Substitutions in an antibody Fv modelled against a DUF4170 domain-containing protein

The starting design is an antibody Fv that sits across the strands, helices and loops of a DUF4170 domain-containing protein from Pseudomonadota. All structures and outcomes here are computed, and none is measured in an assay.

Target sequence: MSKSTSSPESAPQLLHLVFGGELKTLNGHEFREPDSLDVVGIFPDYPSAYAAWKSAAQRSVDNAMMRYFVVPLHRMLDFSQPTTAAT

Starting design: VH: EVQLVESGAEVKKPGSSVKVSCMASGGTDDDYEDSWVRQAPGQGLEWMGGIINYVRFPNYAQKFQGRVTITADASTSTVYMELSSLRSEDTAVYYCARAYLPLLIDLWNINFEVWGQGTTVTVSS VL: QSALTQPASLSGSPGQSITISCSGSSSDVLLLKYVSWYQQHPGKAPKLIIYDINKRPSGVSDRLSGSKSGTTASLTISGLQAEDEADYYCSSVNLDNQVVFGGGTKLTVL

Computed backbone of the complex, before any changes:
């Protein structure tokens, strides 16, 4: 049996969210229809999120305003991480 | 402020390998992708590949697939690029370059904000 | 050959404006969704001067501006000065998540 015997609290989950939508402006951060975003899913690791991002982004290639994002949700679930912003 | 410091110049024979290091100083909690970009004498910039530090996920340029390996060592804040089966056209300056990743990562929006000083690799025939 | 086409060289006189073009191939419809520009002086590492099509990093002169129309991005340098003499590269990411640089433009200030 080769199940890991490393620390019981060891590796944190690396959850990533993939979502997208049509932006209002070419390089802005506001969505045209924020109530109708395409939530692709939450994935257990970066490779699976990357594959989902790539598929969604490629399907929307004909819409110049369409953007898909990968969000590292695991950072929001890691309570040991200090905040870096002071606004 | 983060600085990228690369290893020293290398002179190599054809058919051998080279491993160049890039050490970050000044530390940050931000996510980033460290890439390798080379420039042959009198030529333009050529992206070779990159790696996202926190997941160690490499992405290689198709031209170099099979010859290049990019790795990261978080304990030393160092990224490595190894290029095998060297030939004379691999003579170039090799730069490491950092693109910071925002909370919303758009992988089509890659901007190299910090650059190393460059490492000259000469492959003598 | 690069999927991003730039003129190999351009020249201008001090005080003039010059525009460097960067055109994506028609077969890669994703290229130039975002574009960045780098300036490289001889013997130096490249420096990011434009990101997100038209944004300037801190410390970059407002004489430099970026724009995009269709599959062509442009870098405009107004009030040309001797220090602008350098190589300029556009960069974008293609459909396969590969970073692409243009072939570069050598700008000479006469």
């Amino acid at each position: 049996m080769s199940k890991s015997t490393s620390s019981p609290e060891s590796a944190p989950q690396l959850l990533h969210l993939v979502f997208g939508g049509e932006l209002k402006t070419l390089n802005g951060h506001e969505f045209r229809e924020p109530d109708s975003l395409d939530v692709v899913g939450i994935f257990p690791d970066y490779p699976s999120a990357y594959a989902a991002w790539k598929s969604a982004a490629q399907r929307s290639v004909d819409n110049a305003m369409m953007r898909y994002f990968v969000v590292p949700l695991h950072r929001m679930l890691d309570f040991s991480q200090p905040t870096t912003a002071a606004t | 402020e983060v600085q990228l410091v690369e290893s020293g110049a290398e002179v190599k024979k054809p058919g051998s390998s080279v491993k160049v290091s890039c050490m970050a100083s000044g530390g940050t909690d931000d996510d980033y992708e460290d890439s390798w970009v080379r420039q042959a004498p009198g030529q333009g910039l050529e992206w070779m590949g990159g790696i996202i530090n926190y997941v160690r996920f490499p992405n290689y340029a198709q031209k170099f697939q099979g010859r290049v390996t990019i790795t990261a060592d978080a304990s030393t804040s160092t990224v490595y690029m190894e290029l095998s089966s060297l030939r004379s056209e691999d003579t170039a300056v090799y730069y490491c370059a950092r693109a910071y990743l925002p909370l919303l990562i758009d992988l089509w929006n890659i901007n190299f904000e910090v650059w190393g000083q460059g490492t000259t690799v000469t492959v003598s025939s | 050959q690069s999927a991003l086409t730039q003129p190999a060289s351009l020249s201008g006189s001090p005080g003039q404006s010059i525009t460097i073009s960067c055109s994506g191939s028609s077969s890669d419809v994703l290229l130039l969704k975002y574009v960045s520009w780098y300036q490289q002086h001889p013997g130096k590492a490249p420096k990011l001067i434009i990101y997100d099509i038209n944004k300037r990093p801190s410390g970059v002169s407002d004489r430099l501006s970026g724009s995009k129309s269709g599959t062509t991005a442009s870098l405009t340098i107004s009030g040309l000065q001797a220090e602008d003499e350098a190589d300029y590269y556009c960069s974008s990411v293609n459909l396969d998540n590969q970073v692409v640089f243009g072939g570069g433009t050598k700008l000479t200030v006469l």

Binder residues carry H: (heavy) or L: (light), target residues have no prefix, and numbering is sequential along each chain. CDR-H3 lies along a target strand, where H:Ile105 forms a backbone hydrogen bond with Val70 and H:Asp106 a salt bridge with Arg67. CDR-H2 covers His16, Tyr46 and Tyr50, while the light chain reaches Leu26, Asn27, Tyr50, Gln58 and Val61. Each variant is made from, and compared with, the best design so far, called the parent.

(1) The predicted effect of H:Asp106 to Thr and L:Asn97 to Asp on binding is strongly unfavorable. The variant cannot be placed reliably, so its contacts are unknown. Threonine lacks the charge that pairs with Arg67, and aspartate adds a charge where asparagine hydrogen-bonds to Tyr50. Either could be responsible, and neither is kept.

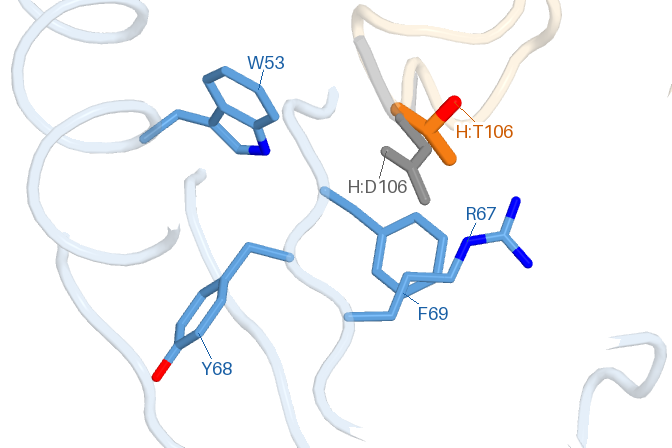
H:Asp106 to Thr, with the old side chain gray, the new one orange, and target Trp53, Arg67, Tyr68 and Phe69 blue. Throughout, dashed lines are the polar contacts of just the one model drawn; the description keeps to bonds found in a majority of the models.

(2) As a result of H:Leu107 to Pro and L:Lys33 to Val, predicted affinity increases. Proline retains the packing against Tyr50 and Trp53 and adds Val70; its rigid ring may suit this hydrophobic site. Valine gives up lysine's hydrogen bonds to the Asn63 and Met66 backbone but removes a positive charge beside Arg67. The two contributions cannot be separated, and this variant becomes the parent.

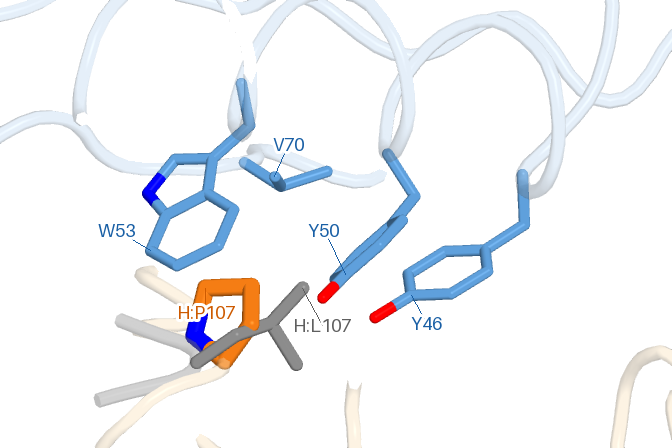
H:Leu107 to Pro, with target Tyr46, Tyr50, Trp53 and Val70.

(3) With H:Tyr54 to Leu and L:Asp52 to Tyr, the binder is predicted to grip the target far worse. Leucine lies against Pro72, His74 and Arg75 but loses the hydrogen bond to His16. L:Tyr52 rests on Asn27 without the backbone hydrogen bond seen with aspartate. Packing seems a poor replacement for at least one of these polar contacts, and the parent stays.

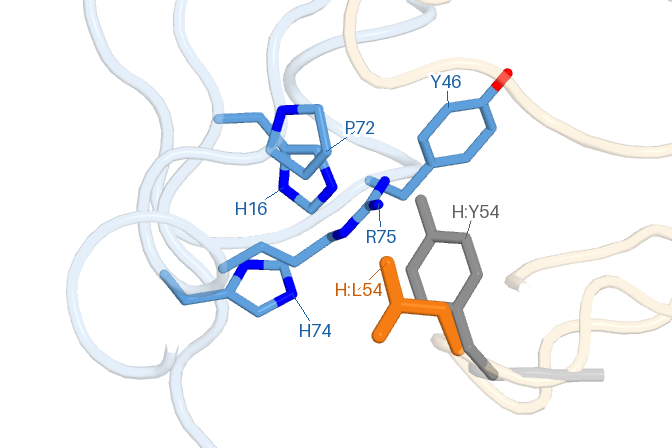
H:Tyr54 to Leu, with target His16, Pro72, His74 and Arg75.

(4) Changing H:Ile105 to Ala and L:Leu95 to Ser is expected to weaken binding greatly. No dependable arrangement of the complex emerges. In the parent, isoleucine covers Val70 and Pro72, and leucine meets Trp53, Lys54 and Gln58. Both replacements offer less nonpolar surface, a plausible cause, and both are dropped.

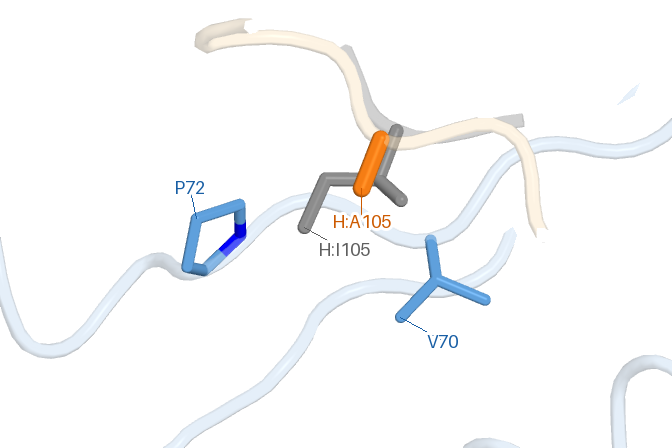
H:Ile105 to Ala, with target Val70 and Pro72.

(5) For L:Leu95 to Asn and L:Asp96 to Pro, the computed effect on binding is unfavorable. Leucine's packing and backbone hydrogen bonds along the helix give way to a glancing contact with Gln58, and proline removes the salt bridge to Lys54. H:Pro107 also loses Val70. CDR-L3 probably sits less snugly, and the parent is retained.

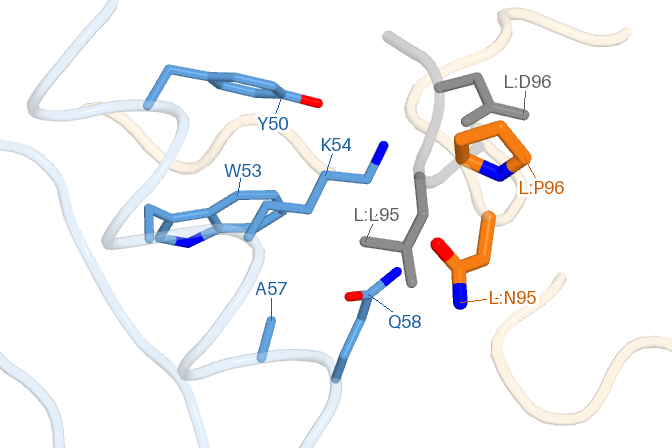
L:Leu95 to Asn and L:Asp96 to Pro, with target Tyr50, Trp53, Lys54 and Gln58.

(6) Following L:Val33 to Lys and L:Asn97 to Thr, modelled affinity increases. The restored lysine hydrogen-bonds to the Met66 backbone and lies against Ala64 and Arg67, despite the latter's like charge. Threonine hydrogen-bonds to Tyr50 and extends its packing to Trp53, perhaps because it offers both a hydroxyl and a methyl group. Either may supply the gain, and both enter the new parent.

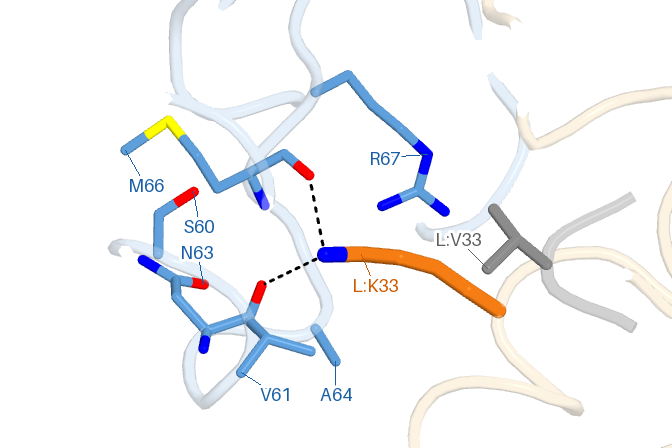
L:Val33 to Lys, with target Asn63, Ala64, Met66 and Arg67.

(7) With H:Leu104 to Met and L:Asp96 to Ala, the modelled grip is about the same. Methionine preserves the hydrophobic contacts with Phe19 and Phe69 and adds Val71. In this parent L:Asp96 only brushes Lys54 and Gln58, so there may be little for alanine to lose. Neither is adopted.

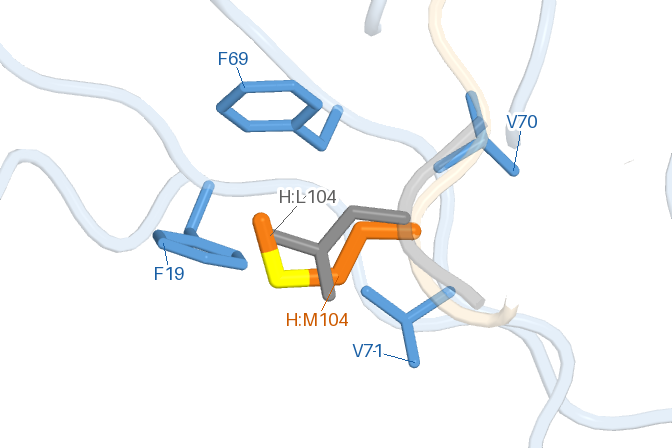
H:Leu104 to Met, with target Phe19, Phe69 and Val71.

(8) Changing H:Leu104 to Phe and L:Lys55 to Asn is expected to leave binding essentially as is. Phenylalanine keeps Phe69 and exchanges Phe19 for Val71, suggesting that this patch accepts several large hydrophobic side chains. Lysine and asparagine both merely graze Asn27. The parent stands.

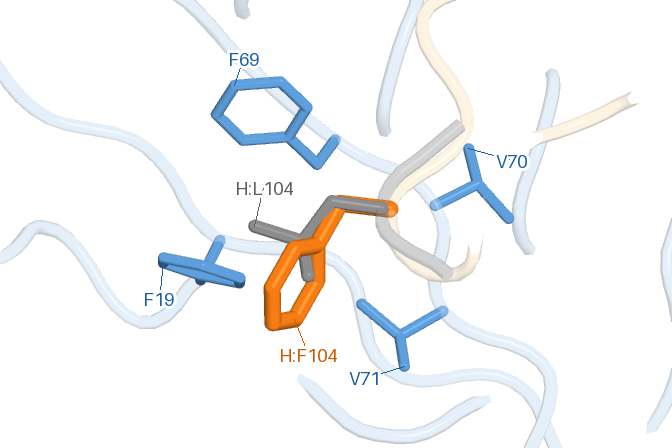
H:Leu104 to Phe, with target Phe19, Phe69 and Val71.

(9) The modelled effect of H:Ile105 to Ala and H:Pro107 to Asp on binding is strongly unfavorable. The binder has no reliable placement, as in variant 4, which shares the alanine. This casts suspicion on lost packing against Val70 and Pro72, although a carboxylate where proline meets Tyr50 and Trp53 could also be costly. Both are discarded.

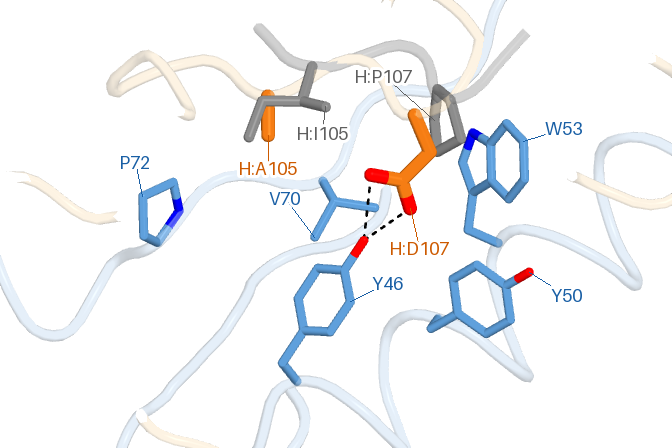
H:Ile105 to Ala and H:Pro107 to Asp, with target Tyr50, Trp53, Val70 and Pro72.

(10) As a result of H:Pro107 to Leu and L:Asp52 to Tyr, predicted affinity decreases sharply. Leucine contacts Tyr50 and Trp53 as proline does, whereas tyrosine again replaces the backbone hydrogen bond to Asn27 with packing. Together with variant 3, this makes the bulky tyrosine the likelier cause, though it is not tested alone. The parent is unchanged.

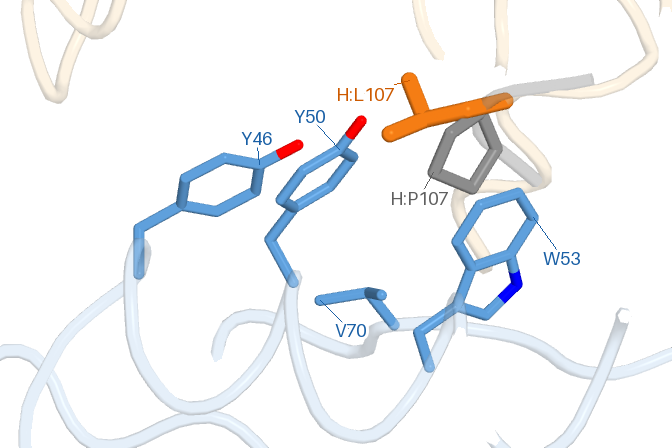
H:Pro107 to Leu, with target Tyr46, Tyr50, Trp53 and Val70.

(11) With L:Leu30 to His and L:Tyr34 to Asn, the binder is predicted to hold the target about as well. Histidine takes over the contact with Val61. Asparagine loses tyrosine's hydrogen bond and packing with Arg67 and finds no lasting partner, so those contacts appear dispensable here. Neither is carried forward.

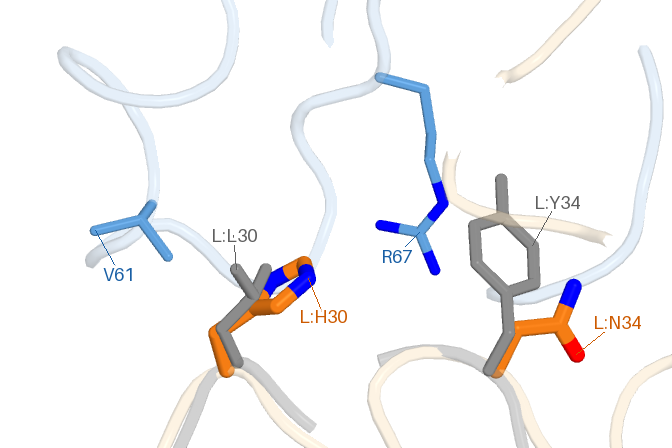
L:Leu30 to His and L:Tyr34 to Asn, with target Val61 and Arg67.

(12) Changing H:Leu103 to Val and L:Leu95 to Gln is expected to weaken binding. Valine, like leucine, only skims Val70, Val71 and Pro72. Glutamine keeps the backbone hydrogen bond to Gln58 but not the packing. Farther away, L:Ile53 leaves Leu26 and L:Asn54 loses its hydrogen bond to Asn27, which may contribute to the decline. The parent remains.

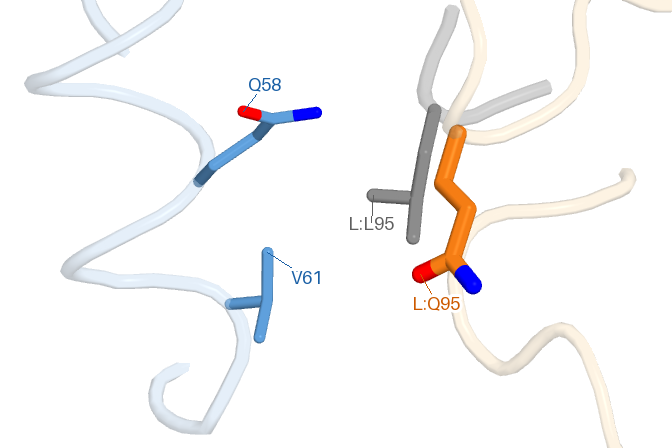
L:Leu95 to Gln, with target Gln58 and Val61.

(13) For H:Leu103 to Pro and L:Leu95 to Tyr, the computed effect on binding is roughly null. Proline stays as marginal to the strand as leucine. Tyrosine preserves the interactions with Gln58 and also reaches Val61, without evident net benefit. The parent is kept.

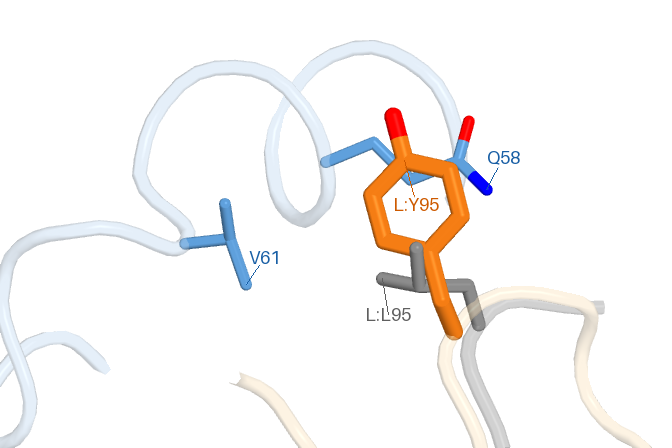
L:Leu95 to Tyr, with target Gln58 and Val61.

(14) After H:Val55 to Tyr and L:Leu95 to Asp, predicted affinity holds. Tyrosine keeps Tyr46, adds packing against Leu14 and His16, and hydrogen-bonds to His16 and His74, but H:Tyr54 loses its own bond to His16. Aspartate retains only the backbone hydrogen bond to Gln58. Gains and losses may cancel, and the variant is set aside.

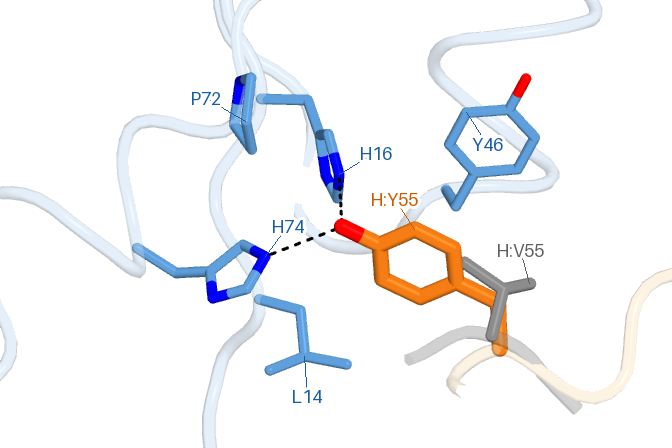
H:Val55 to Tyr, with target Leu14, His16, Tyr46 and His74.

(15) With H:Pro102 to Gly and H:Trp108 to Gln, the binder is predicted to grip the target better. Neither proline nor glycine makes a lasting target contact, and glutamine keeps Trp53 while giving up Ala57 and Gln58, so the local contacts do not explain the gain. The loop may instead settle differently: H:Asp106 leaves Phe69 and regains its salt bridge with Arg67, while L:Lys33 exchanges the like-charged Arg67 for Leu26. Both substitutions are kept.

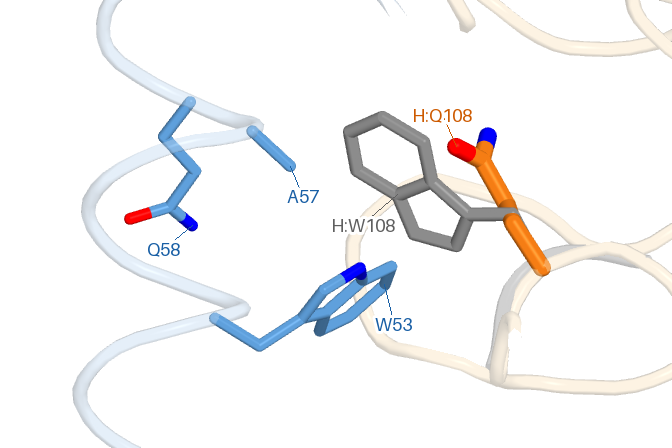
H:Trp108 to Gln, with target Trp53, Ala57 and Gln58.

Variant 15 is the best design overall, with a confidently modelled interface and far better predicted binding than the start. Its net substitutions are H:Pro102 to Gly, H:Leu107 to Pro, H:Trp108 to Gln and L:Asn97 to Thr.

Final design: VH: EVQLVESGAEVKKPGSSVKVSCMASGGTDDDYEDSWVRQAPGQGLEWMGGIINYVRFPNYAQKFQGRVTITADASTSTVYMELSSLRSEDTAVYYCARAYLGLLIDPQNINFEVWGQGTTVTVSS VL: QSALTQPASLSGSPGQSITISCSGSSSDVLLLKYVSWYQQHPGKAPKLIIYDINKRPSGVSDRLSGSKSGTTASLTISGLQAEDEADYYCSSVNLDTQVVFGGGTKLTVL

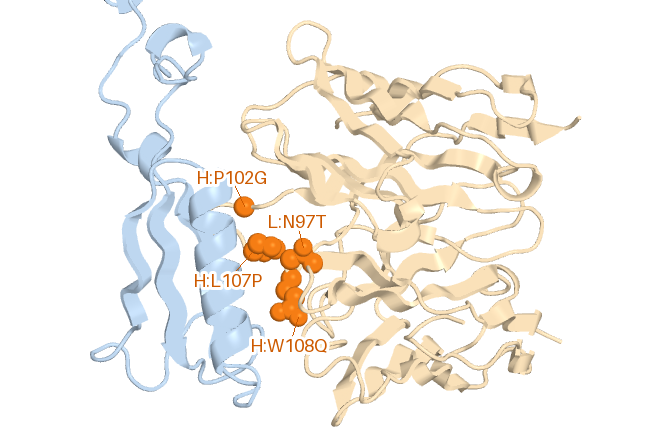
The final complex, with the target pale blue, the binder pale orange and side chains that differ from the start as orange spheres.

The predictions favor a CDR-H3 that lays hydrophobic side chains along the target strand: leucine, methionine or phenylalanine at H:104 against Phe69, and isoleucine at H:105 over Val70 and Pro72. They also favor aspartate at H:106 facing Arg67, proline at H:107 and threonine at L:97 against Tyr50 and Trp53, and glycine at H:102 together with glutamine at H:108. Around this core, the best design keeps H:Tyr54 hydrogen-bonded to His16 and CDR-L2 hydrogen-bonded to Asn27. Positions L:30, L:34 and H:55 appear more permissive, and L:95 gives mixed results.

Because substitutions come in pairs, individual preferences remain inferences. The predictions argue most consistently against shrinking H:Ile105 to alanine or placing tyrosine at L:52. They also counsel caution about removing the charge at H:106 or introducing a carboxylate beside Tyr50, and they suggest that extra contacts alone do not ensure a gain.